# Editing a nanobody against bacterial glutaredoxin

The target was a bacterial glutaredoxin: MATVEIYASPYCGYCHRAKRLLQDRNIPFEEIDVVMDPKRRQEMVQRAGGAQTVPQVFINGRHIGGSDQLAELDRAGRLQALLDTPENAAGADPA

The starting nanobody, numbered sequentially rather than by an antibody scheme: QWQLVESGGGLVQAGGSLRLSCTASGFTKSISLMGWYRQTAGNEREWVAFIVQTGPRPYADSVKGRFTISRDNAKNTVYLQMNSLKPEDTAVYYCATLDRIPGGEYLYWGQGTPVTVSS

Structure prediction before any mutation:
């Protein structure tokens, strides 16, 4: 089962586009609100290699990028392959 | 160039009131969110209150019933009315806005306005 995380704001248009893409494909995801929790914004920046905008998408811990990068991945037919690479490592921490 | 200009901070005794103002300029025409964070000494910055253009006005639990956020859309200005102030409200208060840029949305911060509540 894939782990999909999106750092977002519920009031952000690009964030809505990324979420809608995932929803349209019935891909479940965890939304992390960086406006209400500034600590999680710093976490996003670190995990995203310094990127400071929302949204930022992670699939099985791998940084995908923002809304445009997710859309390109989907358009290229590569999204399902990333989802199908399971994060089934014994040492995975529940966060 | 964009600006967020805070004003209205200062020294006040416990039980008193202050009204903070923040005027946004130079942003795009579609500011989805404006509001306030604060940072107390030795702690991380925390959200206080936000106003969404056509939606809710969420408040942090610690300020509910004492603080009121409002907006003057004609002046692109948000206000924070702070009543029944406590020493725990002592912090630097930052205006914030979420604005669209290419590739995403960015959360902008003002310079901050210090508020000191003495007992």
């Amino acid at each position: 089962m894939a782990t999909v995380e999106i750092y977002a704001s519920p009031y952000c248009g690009y964030c809505h586009r990324a979420k809608r893409l995932l929803q349209d494909r019935n891909i479940p995801f965890e939304e992390i609100d960086v406006v209400m929790d500034p600590k999680r914004r710093q976490e996003m920046v670190q995990r995203a290699g310094g990127a400071q905008t929302v949204p930022q998408v992670f699939i099985n811990g791998r940084h995908i990028g923002g809304s445009d990068q997710l859309a390109e991945l989907d358009r290229a037919g590569r999204l399902q392959a990333l989802l199908d690479t399971p994060e089934n490592a014994a040492g995975a921490d529940p966060a | 160039q964009w600006q967020l200009v805070e004003s209205g901070g200062g020294l006040v005794q416990a039980g008193g009131s202050l009204r903070l103002s923040c005027t946004a300029s130079g942003f795009t025409k579609s500011i989805s969110l404006m509001g306030w964070y604060r940072q107390t000494a030795g702690n991380e910055r925390e959200w206080v209150a936000f106003i969404v253009q056509t939606g809710p006005r969420p408040y942090a639990d610690s300020v509910k019933g004492r603080f009121t956020i409002s907006r003057d859309n004609a002046k692109n200005t948000v206000y924070l009315q702070m009543n029944s102030l406590k020493p725990e409200d002592t912090a630097v208060y930052y205006c914030a806005t979420l604005d669209r840029i290419p590739g995403g949305e960015y959360l902008y911060w003002g310079q901050g306005t210090p508020v000191t509540v003495s007992s």

None of these binders was made or tested, so every structure and binding outcome here is a prediction.

## CDR3 and the target surface around C12 and T53

The first candidate changed E to R at position 105, in the binder's CDR3, and was predicted to be strongly affinity-reducing. The glutamate had rested against target C12 and hydrogen-bonded to the backbone of target G13, while its own backbone bonded to that of target V54. With arginine, the binder could not be placed reliably, so there were no new contacts to show whether length or charge was at fault. The starting sequence remained the working design.

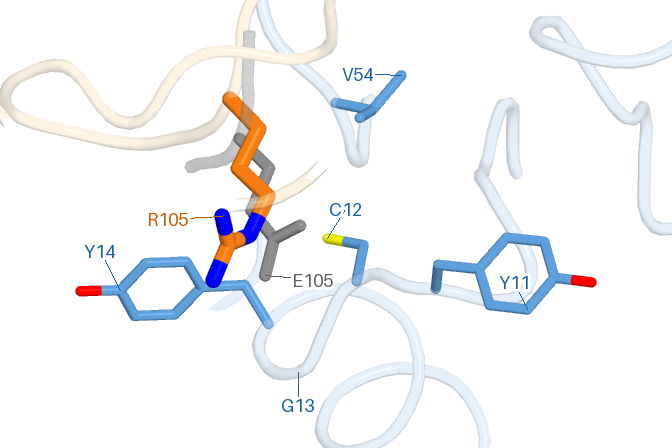
E to R at position 105 near target C12, G13 and V54, with the old side chain in gray, the new one in orange and target residues in blue. In every panel, a dashed line is a polar contact in that particular model; some don't hold up in repeat predictions, and the text doesn't count them.

The candidate with E to A at position 105 showed improved predicted binding and became the working design. Alanine gave up the hydrogen bond to target G13 but kept the contact with C12 and the backbone bond to V54. Binder L98 also gained contacts with target Y11 and V35. A small, neutral side chain may have let the loop settle without the cost of partly burying a charge.

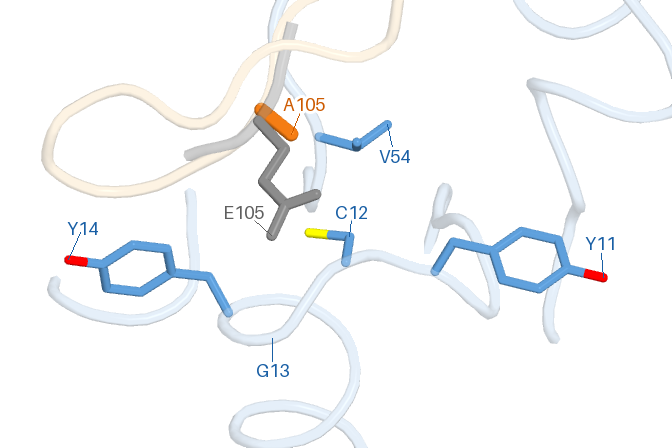
E to A at position 105, beside target C12, G13 and V54.

Take P to K at position 58 together with L to F at position 98. The pair left predicted binding about the same and was not kept. In CDR2, lysine lay against target M36, which proline had only grazed. In CDR3, phenylalanine kept target V35 and traded Y11 for S9, C12 and V54, while binder F50 picked up target Y11. The broader contact brought no net gain.

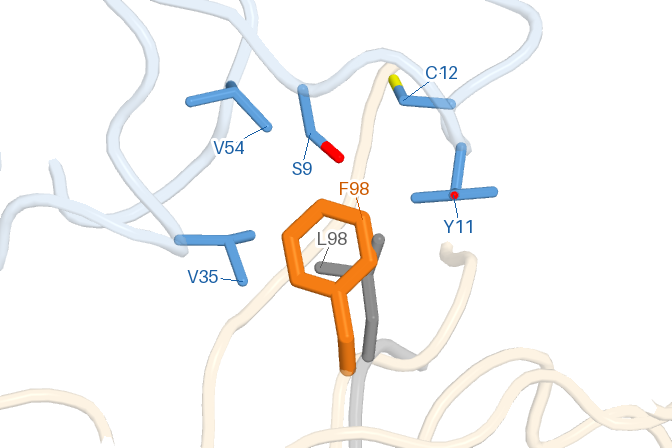
L to F at position 98, among target S9, Y11, C12, V35 and V54.

With I to E at position 101, modelled binding was worse, so isoleucine stayed. Both side chains touched target T53 from CDR3, but binder L98 lost its contact with target V35. A carboxylate is costly to strip of water, and it probably suited this spot less well than a hydrophobic group.

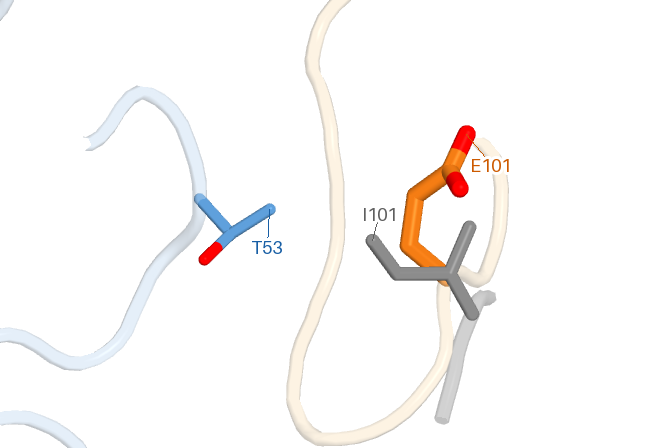
I to E at position 101, next to target T53.

For the candidate carrying S to R at position 30 and Y to R at position 106, predicted association was strongly favored over the working design, and both edits were carried forward. Position 30, in CDR1, had no lasting target contact before or after. In CDR3, R106 kept the tyrosine's hydrogen bond and packing with target Q52 but no longer touched T53. These contacts did not explain the gain, and neither edit was tried alone.

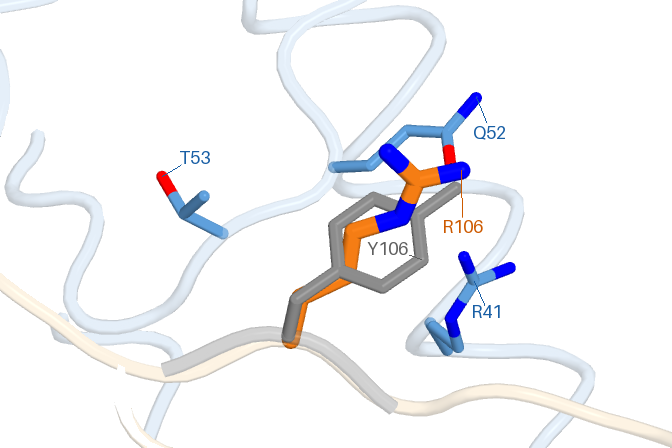
Y to R at position 106, with target R41, Q52 and T53.

## The CDR3 glycine turn and its neighbors

For P to I at position 58 with G to F at position 104, binding was expected to fall sharply, and the pair was dropped. Binder P58 had sat against target M36, while G104 in CDR3 had only brushed target C12, Y14, V54 and P55. No dependable bound structure emerged, and the effects of the two edits could not be separated.

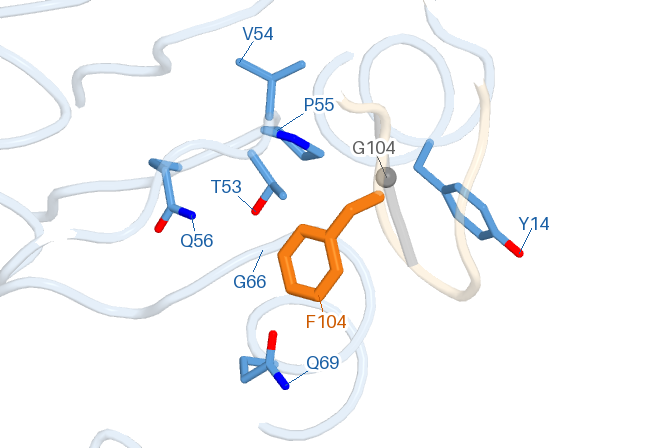
G to F at position 104, near target Y14, T53, V54 and P55.

On its own, G to N at position 104 was predicted to be strongly affinity-reducing, so glycine stayed. Asparagine leaned on target T53 in place of the glycine's light contacts, and binder R100 reached target Y14. That pattern suggested the loop had shifted to accommodate a side chain.

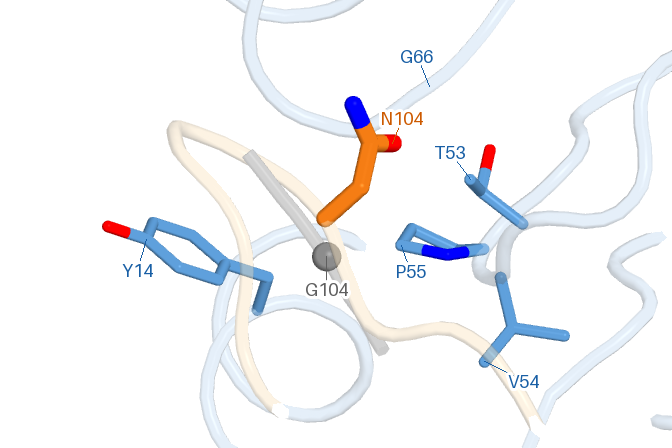
G to N at position 104, near target Y14, T53, V54 and P55.

The candidate with G to Y at position 104 showed greatly reduced predicted binding and was discarded. It gave no trustworthy placement on the target. Since both a modest polar residue and a large aromatic one fared badly, the likely requirement was glycine itself, which needs little room and allows backbone angles that other residues resist.

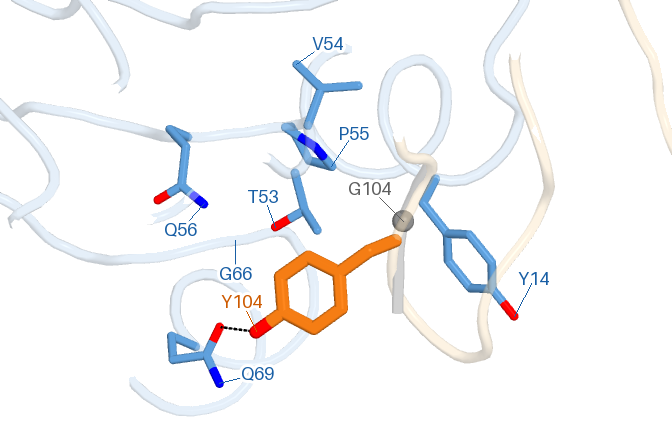
G to Y at position 104, near target Y14, T53, V54 and P55.

Consider L to F at position 33 with P to L at position 102. Together they badly hurt predicted binding and were not kept. In CDR1, phenylalanine added target V35 to the existing Y11 contact. In CDR3, leucine skimmed target Y14, where proline had had no steady partner. Meanwhile, binder R106 lost its hydrogen bond and packing with target Q52 and moved onto T53. That loss may have mattered, though either edit could have caused it.

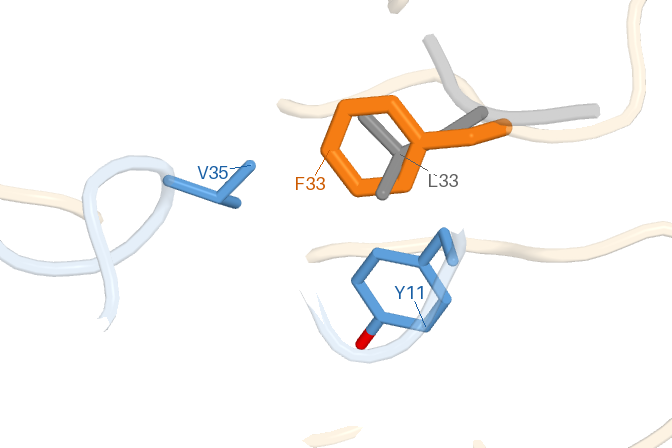
L to F at position 33, beside target Y11 and V35.

Under A to L at position 105, computed binding was much worse, and alanine remained. Leucine preserved the contact with target C12 and the backbone bond to V54. Elsewhere, binder L107 gained target R41 while binder L98 lost target Y11. Alanine had now outperformed glutamate, arginine and leucine, which pointed to small size rather than hydrophobicity as its advantage.

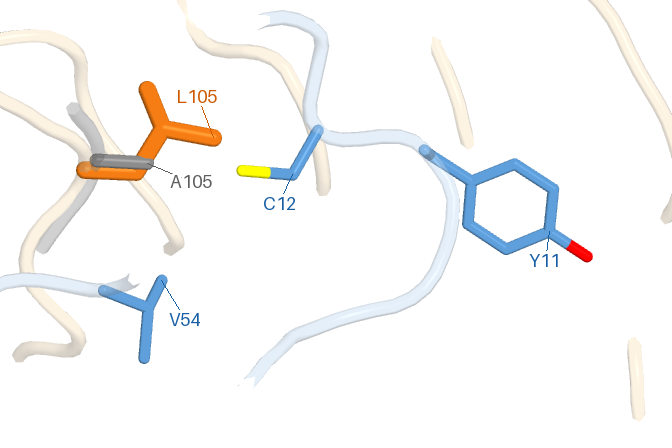
A to L at position 105, with target Y11, C12 and V54.

## The loops around target Y11 and Y14

For the binder carrying S to I at position 32, predicted association was favored, and this candidate became the working design. The CDR1 serine had hardly reached target Y11, whereas isoleucine packed against it. Nonpolar contact with the tyrosine plausibly accounted for the gain, even though binder L98 lost its own contact with that residue.

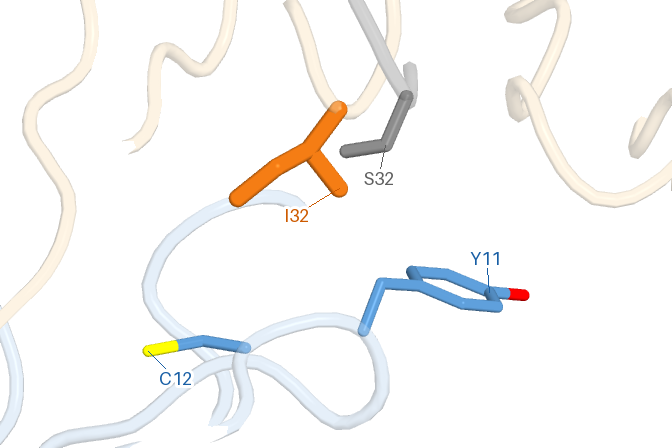
S to I at position 32, beside target Y11 and C12.

For Q to S at position 53, binding was expected to hold, and the edit was not adopted. Neither residue at this binder CDR2 position made a persistent target contact, which fitted the lack of effect.

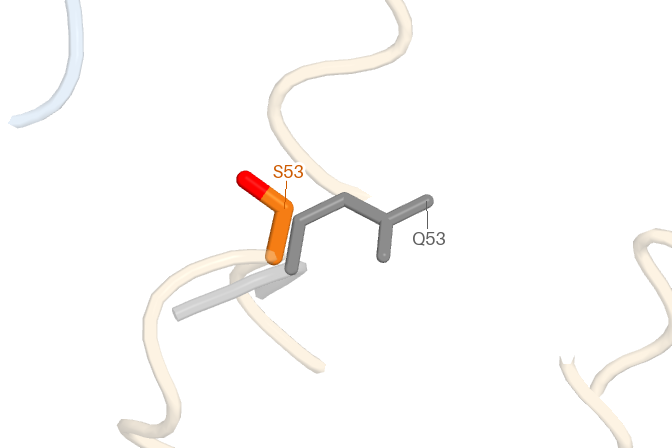
Q to S at position 53, with no target residue close enough to be drawn.

The edit G to I at position 103 came out as affinity-reducing in the prediction and was dropped. This CDR3 glycine had lightly touched target Y14, V54, P55 and D68. Isoleucine instead rested on target T53, and the backbone of binder P102 gained a hydrogen bond to target Y14. As at position 104, the new contacts may have come at the price of a less favorable loop shape.

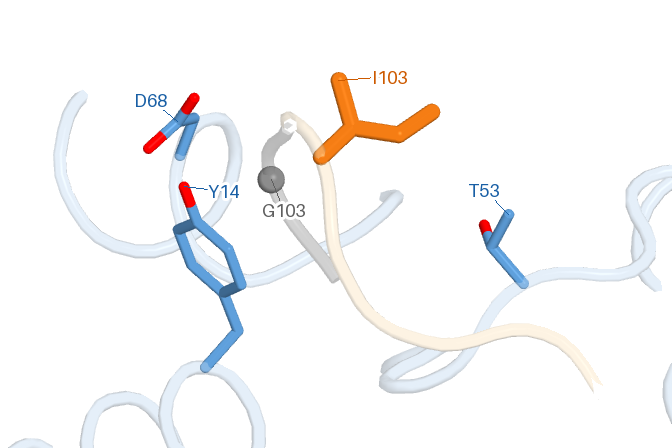
G to I at position 103, with target Y14, T53 and D68.

The candidate combining V to L at position 52 with A to E at position 105 showed much weaker predicted binding and was set aside. In CDR2, leucine touched target Y11 as valine had. Glutamate kept the alanine's contacts, restored the bond to target G13 and added Y14, which binder R100 also reached. However, binder P58 lost target M36, and binder R106 sat close to the like-charged target R41. The result matched the earlier preference for alanine, although the leucine could have contributed.

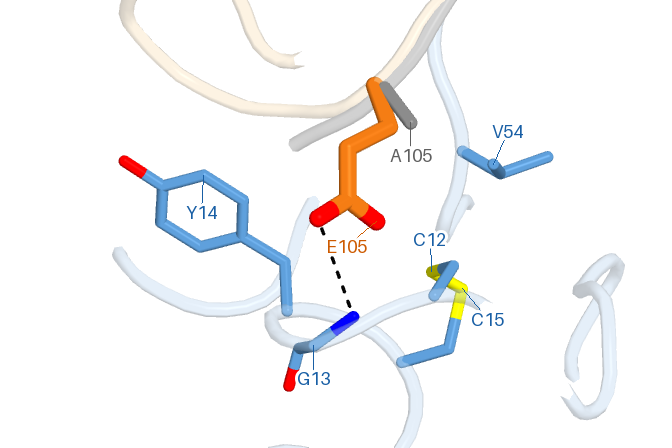
A to E at position 105, near target C12, G13, Y14 and V54.

As for V to I at position 52, it made little difference to predicted binding, and valine stayed. Both branched side chains lay against target Y11, so the extra carbon was apparently tolerated without adding anything useful.

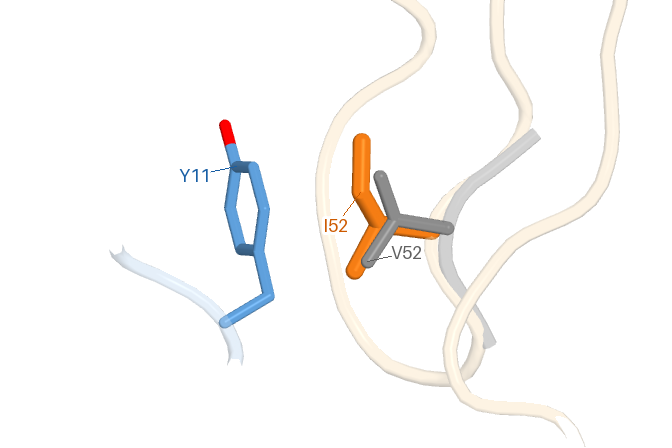
V to I at position 52, next to target Y11.

With L to G at position 33 and F to M at position 50, modelled binding was worse, and neither edit was kept. Glycine lost the leucine's contacts with target Y11 and V35. Methionine, in CDR2, still touched target V35, and binder Y37 gained packing there too. The missing leucine was a plausible cause, but replacing a rigid ring with a flexible chain might also have cost something.

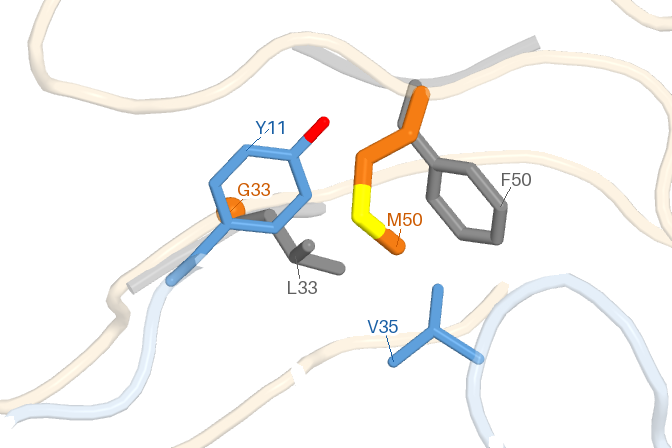
L to G at position 33 and F to M at position 50, with target Y11 and V35.

## The interface as a whole

The best design carried S to R at position 30, S to I at position 32, E to A at position 105 and Y to R at position 106. It was predicted to bind far better than the start, with a confidently modelled interface.

Its sequence was: QWQLVESGGGLVQAGGSLRLSCTASGFTKRIILMGWYRQTAGNEREWVAFIVQTGPRPYADSVKGRFTISRDNAKNTVYLQMNSLKPEDTAVYYCATLDRIPGGARLYWGQGTPVTVSS

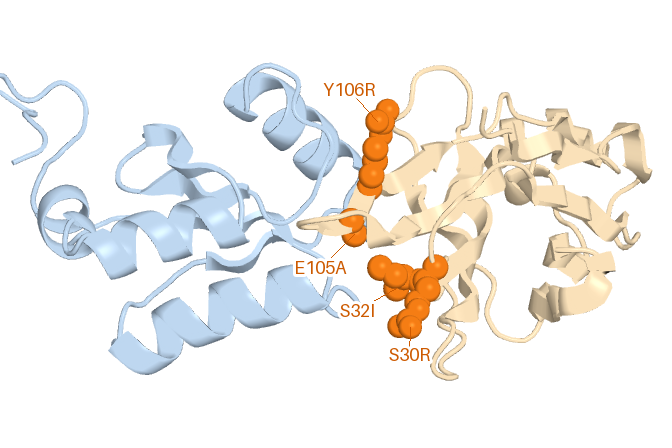
The whole final complex, with the target in pale blue, the binder in pale orange and the side chains that differ from the start as orange spheres.

The predictions favored hydrophobic side chains around target Y11 and V35. Binder I32, L33 and V52 covered the tyrosine, while binder L33, F50 and L98 met the valine. Nearby, binder W47 and P58 rested on target M36. Other framework contacts were present but never probed: binder Y37 hydrogen-bonded to the backbone of target V35, binder E44 formed a salt bridge with target K39, and binder W109 joined CDR3's L107 against target R41.

In CDR3, the predictions favored hydrophobic I101 against target T53, glycines at positions 103 and 104, and a small alanine at 105 that touched target C12 while its backbone bonded to V54. They also favored binder R106, hydrogen-bonded to target Q52, with the caveat that it was introduced only alongside binder R30.

They argued against adding side chains to those glycines, enlarging position 105, placing a negative charge at 101, or trimming binder L33 and F50 together. On this target, added bulk was predicted to help at binder position 32, while the CDR3 turn did best when kept small.